# Designing a minibinder against a bacterial DUF503 family protein

The surface covered on the target, a bacterial DUF503 family protein, comprised one side of a helix, the neighbouring strands and nearby loops. It mixed acidic and basic side chains with hydrophobic ones. The binder was a helical miniprotein of 75 residues.

Target sequence: MDDIRVTTGMLVLDLRLPHATSLKERRQELRSLLDRLRRLEFAAAQVGPADLQQRAFVAVSTVSGAPAQLEERLDQAEALAFGTAFEVSVLRRETGVWSGPSAW

Starting binder sequence: SLTLEERYEKFAARADKEDPEFVGENIALLTKHAPGVSTEDKLRALRAVRDKALGRNAAMSAEIQKVIDDLERRS

Folding the sequences together gives this model.
């Protein structure tokens, strides 16, 4: 019996540039992170206040049929973010699981 | 550009304005995602920052100790 199982995951990232960095450099770093996340097939978007000089927030989400794979994917997204020039904090990491009813 | 110890120091300083538990959770994430750094080097950096934090913010020092304990348990 094959049940439908859907696992979803979301991260909210707080991204800071702790050194004196131009607004142009911040925008370039943010665009680069978003592009890299999207290239790895994450949904990613800047959220919250857009006009902060040294801080930005990014939401990341993904879906999988396997809970272990989902956790590994969220770890991958975190690792990508921590590898950037940003000082990264994870404000939120949430997962959800839905299983469809069995036919028997 | 920044060493792991310098990164830990920057995070630990945030406990002046932010919840030490939240900061500690993100120090743990930084430790998890520091590829190519040995457990011994991570412990050395964490212990140095824990000791510096003790005289400034005992709660932050305690949160760093939790990261050390977890890392030692895994090694």
């Amino acid at each position: 019996m094959d049940d439908i199982r859907v696992t979803t995951g979301m991260l909210v990232l707080d991204l800071r540039l702790p050194h004196a960095t131009s607004l142009k450099e911040r925008r370039q770093e943010l665009r680069s992170l978003l592009d890299r996340l999207r290239r790895l097939e994450f949904a990613a978007a800047q959220v919250g206040p857009a006009d902060l000089q040294q801080r930005a927030f990014v939401a990341v989400s993904t879906v999988s049929g396997a809970p272990a794979q989902l956790e590994e994917r969220l770890d991958q997204a975190e690792a990508l973010a921590f590898g950037t020039a940003f000082e990264v904090s994870v404000l939120r990491r949430e997962t959800g699981v839905w299983s469809g009813p069995s036919a028997w | 550009s920044l060493t792991l110890e310098e990164r830990y120091e920057k995070f630990a300083a945030r406990a002046d304005k932010e919840d030490p538990e939240f900061v500690g959770e993100n120090i743990a994430l930084l430790t998890k995602h520091a590829p190519g750094v040995s457990t011994e080097d991570k412990l050395r950096a964490l212990r140095a920052v824990r000791d510096k934090a003790l005289g400034r913010n005992a709660a932050m020092s305690a949160e760093i100790q939790k990261v050390i304990d977890d890392l030692e348990r895994r090694s």

All structures and binding outcomes here were computed, not measured. Each round made one edit to the working design, meaning the best binder so far, and compared the variant with it.

## Round 1: L29R

L29 sat in binder helix 2, with unknown contacts because the starting design could not be placed reliably on the target. The L29R variant was predicted to gain affinity and became the working design.

R29 formed a salt bridge with target E78 and lay against target F82 and V90, although it also approached the positive target R93. Arginine probably suited this mixed patch because its long stem could cover hydrophobic groups while its tip reached an acid.

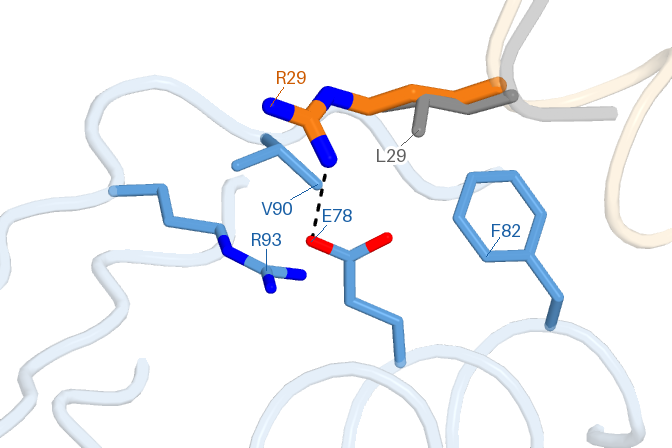
L29R beside target E78, F82, V90 and R93, with the old side chain gray, the new one orange and target residues blue. Only one of the repeated predictions is pictured each time, with dashes for its possible hydrogen bonds; the text counts only contacts that most of the models share.

## Round 2: R14E

R14, in binder helix 1, formed a salt bridge with target E87 and a hydrogen bond with target S89, close to the like charge of target R16. In the R14E variant, predicted recognition of the target was far poorer than in the working design, so R14 stayed.

No dependable binding arrangement emerged. Glutamate might have paired with target R16, but turning attraction to target E87 into repulsion apparently mattered more.

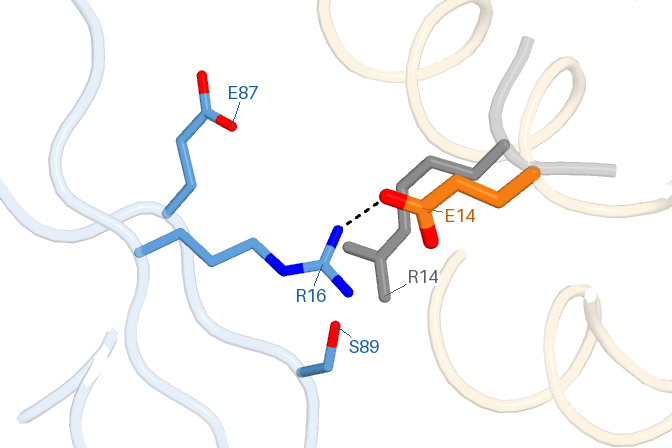
R14E with target R16, E87 and S89.

## Round 3: E18Q

E18, in a binder loop, made a salt bridge with target R16. The modelled interaction of the E18Q variant lost strength against the working design, and the edit was dropped.

The binder's placement became uncertain. Glutamine has nearly the shape of glutamate but no charge, which suggested that the charge pairing was what counted.

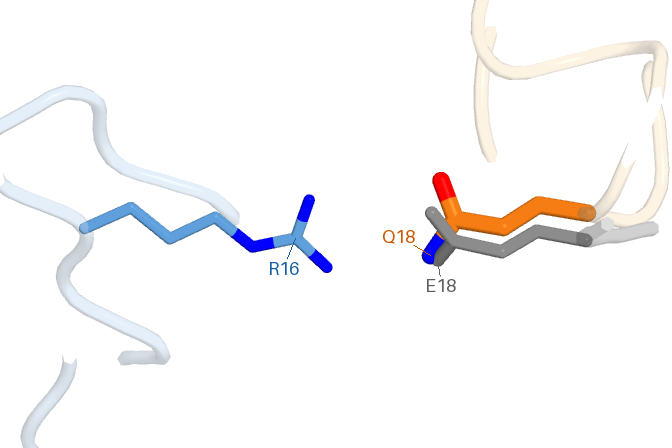
E18Q with target R16.

## Round 4: H33Q

H33, in binder helix 2, rested on E78, A79 and F82 of the target helix and hydrogen-bonded to that glutamate. Following H33Q, the target was expected to be bound far worse than by the working design, which kept H33.

The variant had no convincing fit. Glutamine can also form hydrogen bonds, so the likelier loss was the flat packing surface of the ring.

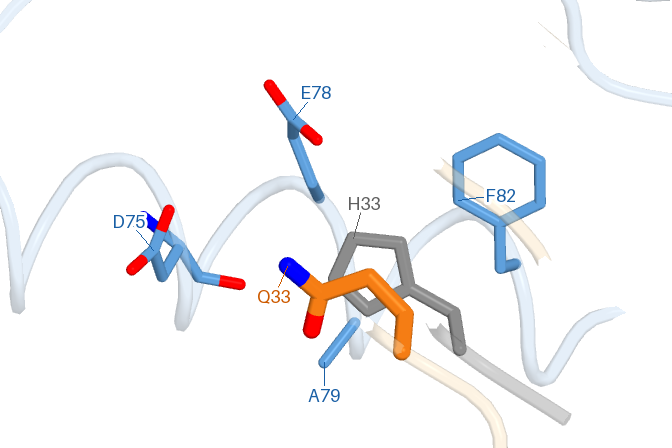
H33Q with target D75, E78, A79 and F82.

## Round 5: K32I

K32, in binder helix 2, formed a salt bridge with target D75 while lying near target R93. The K32I variant lost predicted affinity and was set aside.

I32 made no consistent contact with the target. Lysine's attraction to the acid presumably outweighed any repulsion from the nearby arginine.

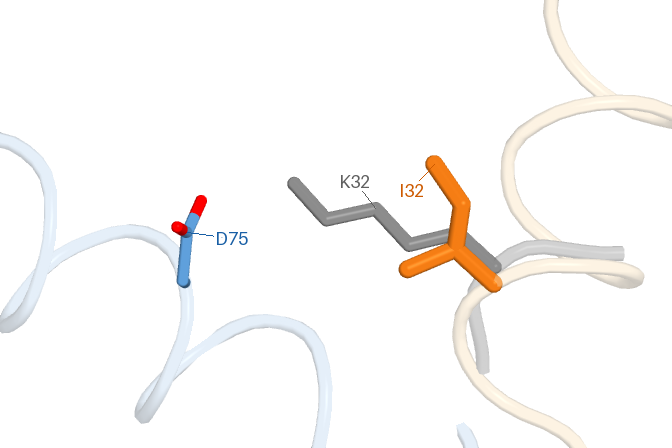
K32I with target D75.

## Round 6: F11M

F11, in binder helix 1, leaned against target E87. In the F11M variant, computed recognition improved over the working design, and the edit was carried forward.

M11 touched the same residue, so the contacts did not explain the gain. A flexible, unbranched chain may simply have fitted better than a bulky ring.

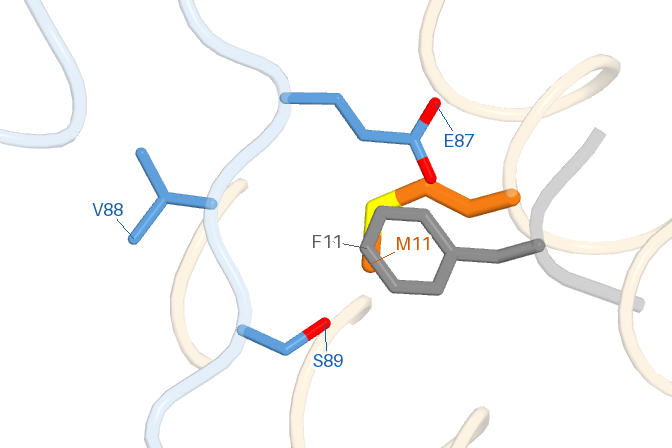
F11M with target E87, V88 and S89.

## Round 7: R7H

R7, in binder helix 1, hydrogen-bonded to the backbone of target F82. The interaction made by the R7H variant was predicted to be much weaker than that of the working design, so R7 remained.

H7 had no stable target contact, probably being too short to reach. Binder K10 came to rest on target E87, but binder M11 lost its packing there and binder R14 its salt bridge. The effects thus seemed to spread along the helix.

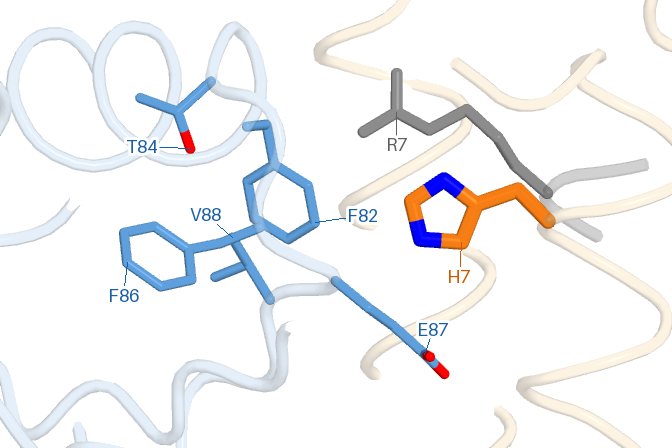
R7H with target F82, T84, F86, E87 and V88.

## Round 8: R14Q

Binder R14 bonded to target E87 and S89 and now also lay against target R16. Following R14Q, modelled binding was far worse than with the working design, and the edit was rejected.

The complex could not be modelled with confidence. Removing the repulsion from target R16 apparently did not repay the loss of the salt bridge.

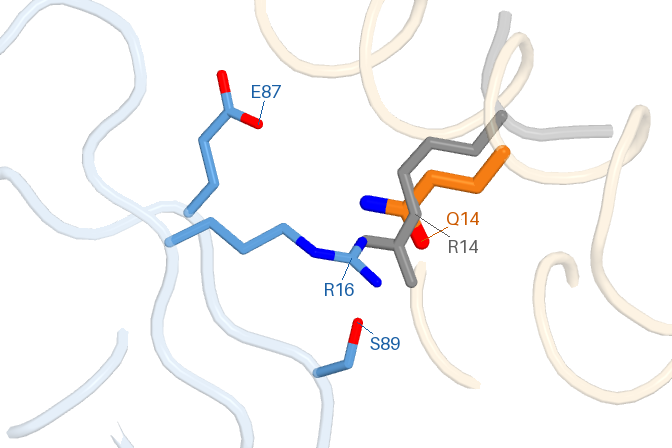
R14Q with target R16, E87 and S89.

## Round 9: H33V

Binder H33 still covered target E78, A79 and F82, with its hydrogen bond intact. The H33V variant suffered a large loss of predicted affinity and was discarded.

V33 touched target D75 and A79 but neither E78 nor F82. Binder R14 gained a hydrogen bond to the backbone of target V88, yet lost its packing on target R16 and its salt bridge to target E87, which binder M11 also left. Valine was probably too small to replace the ring, letting the binder shift.

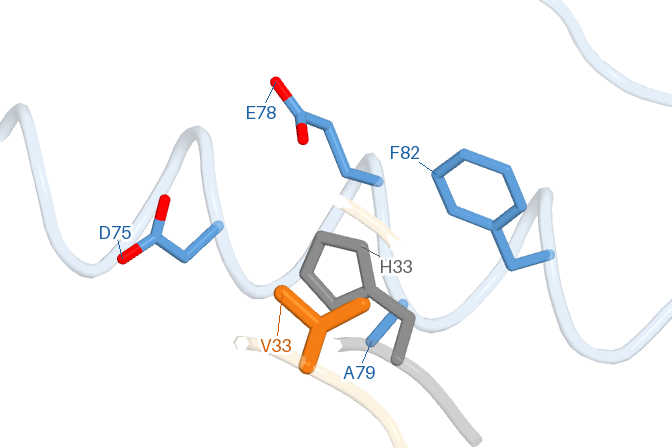
H33V with target D75, E78, A79 and F82.

## Round 10: M11I

Binder M11 lay against target E87. In the M11I variant, predicted recognition was far poorer than in the working design, which retained methionine.

No reliable placement was found. The two residues are similar in size and both hydrophobic, so shape was the likely cause: isoleucine branches next to the backbone and adapts less readily within a helix.

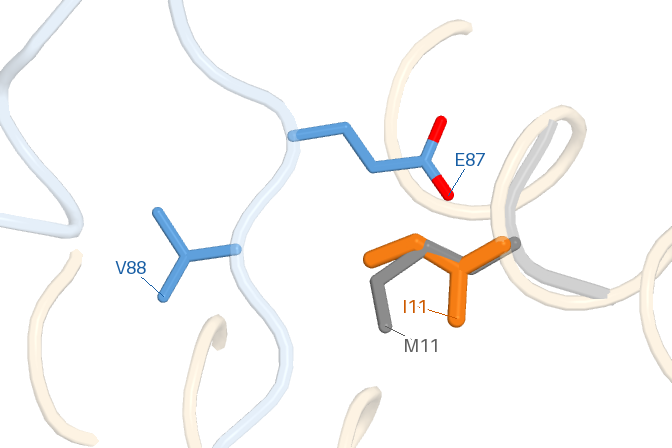
M11I laid onto the earlier design's pose, with target E87 and V88.

## Round 11: F22I

F22, in binder helix 2, spread across S89, V90 and L91 of a target strand. The computed interaction of the F22I variant lost much strength against the working design, so F22 was kept.

The variant found no well-defined position. Isoleucine probably could not span the stretch of strand that the broad ring had covered.

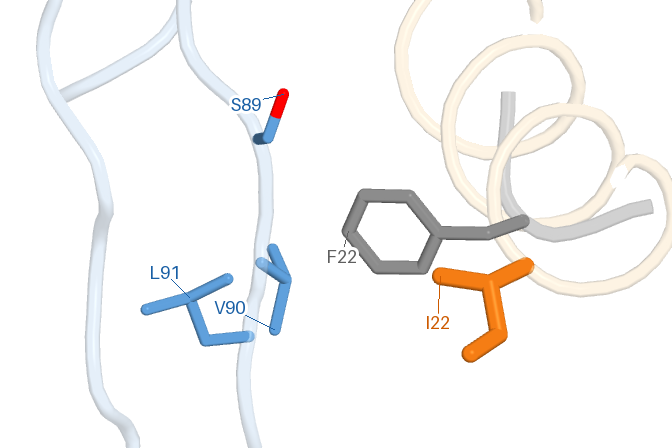
F22I with target S89, V90 and L91.

## Round 12: R29I

Binder R29 paired with target E78 and rested on target F82 and V90, near R93. Following R29I, the target was expected to be bound far worse than by the working design, and arginine stayed.

As with the original leucine, the binding geometry was uncertain. Together, these variants suggested that hydrophobicity could not substitute for arginine's reach and charge.

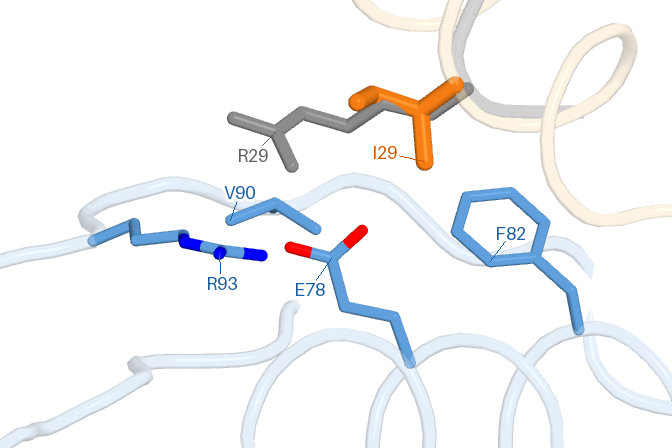
R29I laid onto the earlier design's pose, with target E78, F82, V90 and R93.

## Round 13: R7L

Binder R7 still reached the backbone of target F82. The R7L variant was predicted to lose much of its affinity and was not adopted.

It yielded no trustworthy complex. Leucine's side chain cannot form hydrogen bonds, which, alongside the histidine result, pointed to a need for a long donor.

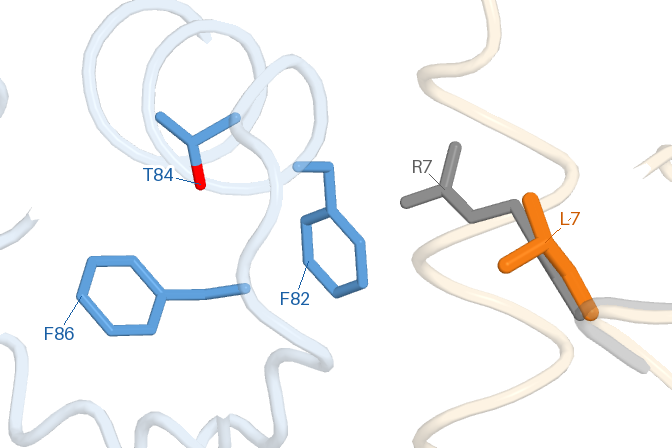
R7L laid onto the earlier design's pose, with target F82, T84 and F86.

## Round 14: H33F

Binder H33 offered a hydrogen bond to target E78 and ring contacts with target E78, A79 and F82. In the H33F variant, modelled recognition improved, and the edit joined the working design.

F33 gave up the hydrogen bond, kept the packing and extended it to target D75. Considered with glutamine and valine, this implied that an aromatic face mattered more here than polarity.

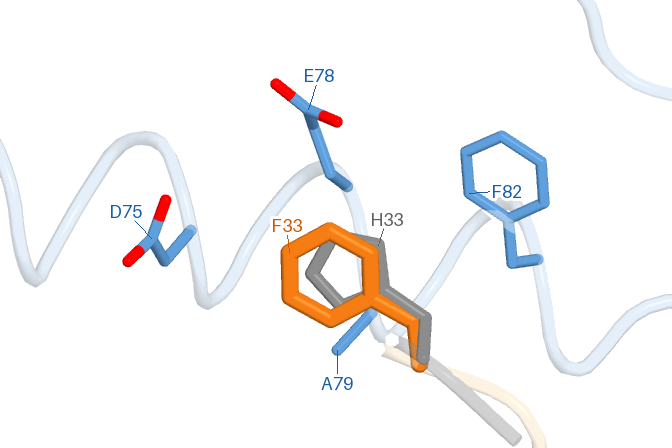
H33F with target D75, E78, A79 and F82.

## Round 15: R14Q

R14Q was repeated in the binder carrying F33, where R14 still bonded to target E87 and S89 near target R16. The predicted interaction was far weaker than that of the working design, and R14 was again retained.

Once more the binder lacked a reliable placement. The gain in helix 2 apparently could not compensate for a missing salt bridge in helix 1.

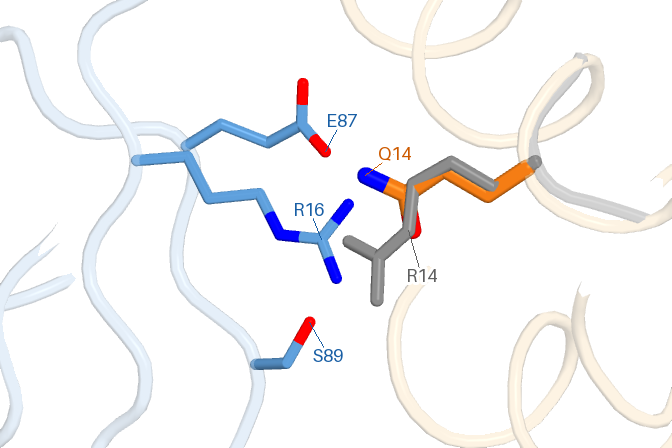
R14Q laid onto the earlier design's pose, with target R16, E87 and S89.

## Round 16: K10S

K10, in binder helix 1, only grazed target P18 and E87. Following K10S, the target was expected to be bound far better than by the working design, and the edit was kept.

S10 hydrogen-bonded to target E87, and binder L2 settled against target H19. Exchanging a long, loosely engaged side chain for a short polar one may have let this end of the binder sit closer.

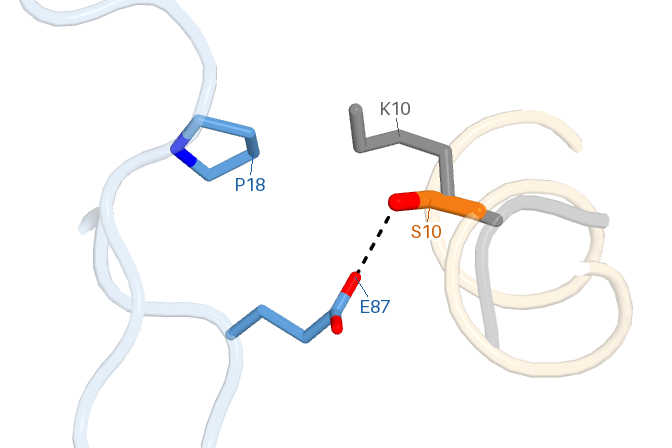
K10S with target P18 and E87.

## Round 17: F33I

Binder F33 covered target D75, E78, A79 and F82. The F33I variant showed a large drop in computed affinity, so phenylalanine stayed.

I33 still touched target E78, A79 and F82 but not D75, and binder R7 lost its hydrogen bond to the target backbone. A branched aliphatic group probably seated the binder less well than a flat ring.

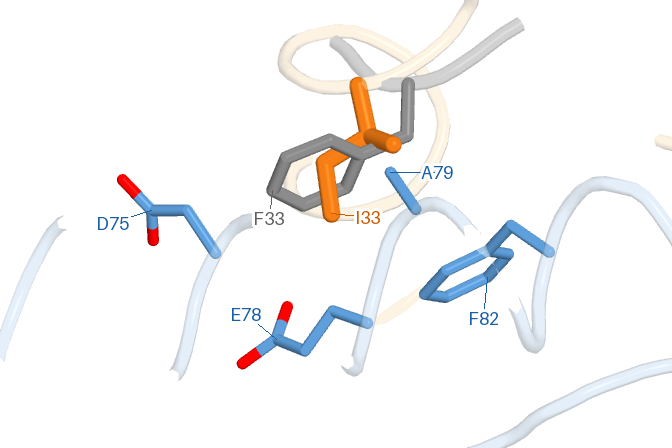
F33I with target D75, E78, A79 and F82.

## The final design

The best design carried L29R, F11M, H33F and K10S. It was predicted to bind far better than the start, with a confidently modelled interface.

Final binder sequence: SLTLEERYESMAARADKEDPEFVGENIARLTKFAPGVSTEDKLRALRAVRDKALGRNAAMSAEIQKVIDDLERRS

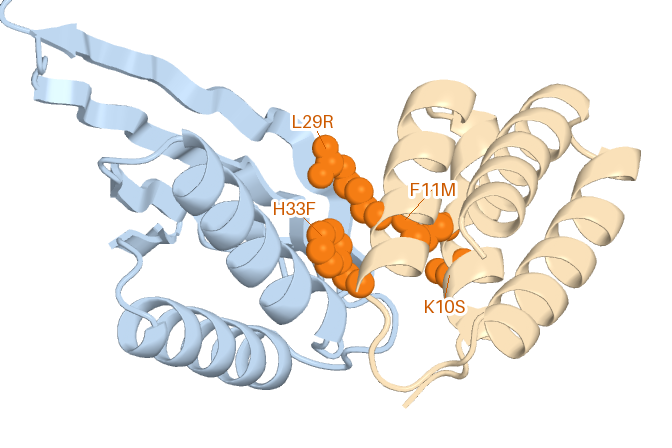
The whole final complex, with the target pale blue, the binder pale orange and side chains that differ from the start as orange spheres.

## What this target wants from a binder

Along binder helix 1, the predictions favored a group of side chains around target E87: a small hydrogen-bonding serine at 10, a flexible methionine at 11 and a salt-bridging arginine at 14. They also favored arginine at 7, long enough to reach the backbone of target F82, and an acid at loop position 18 to meet target R16.

Along binder helix 2, they favored aromatic rings at 22 and 33, over the target's strand and helix respectively, and positive side chains at 29 and 32 facing target E78 and D75. Binder L2, N26 and L30 also made contacts, but were never varied.

The predictions argued against removing salt bridges, even where a like charge lay nearby, against shortening binder R7, and against branched aliphatic residues at binder positions 11, 22, 29 and 33.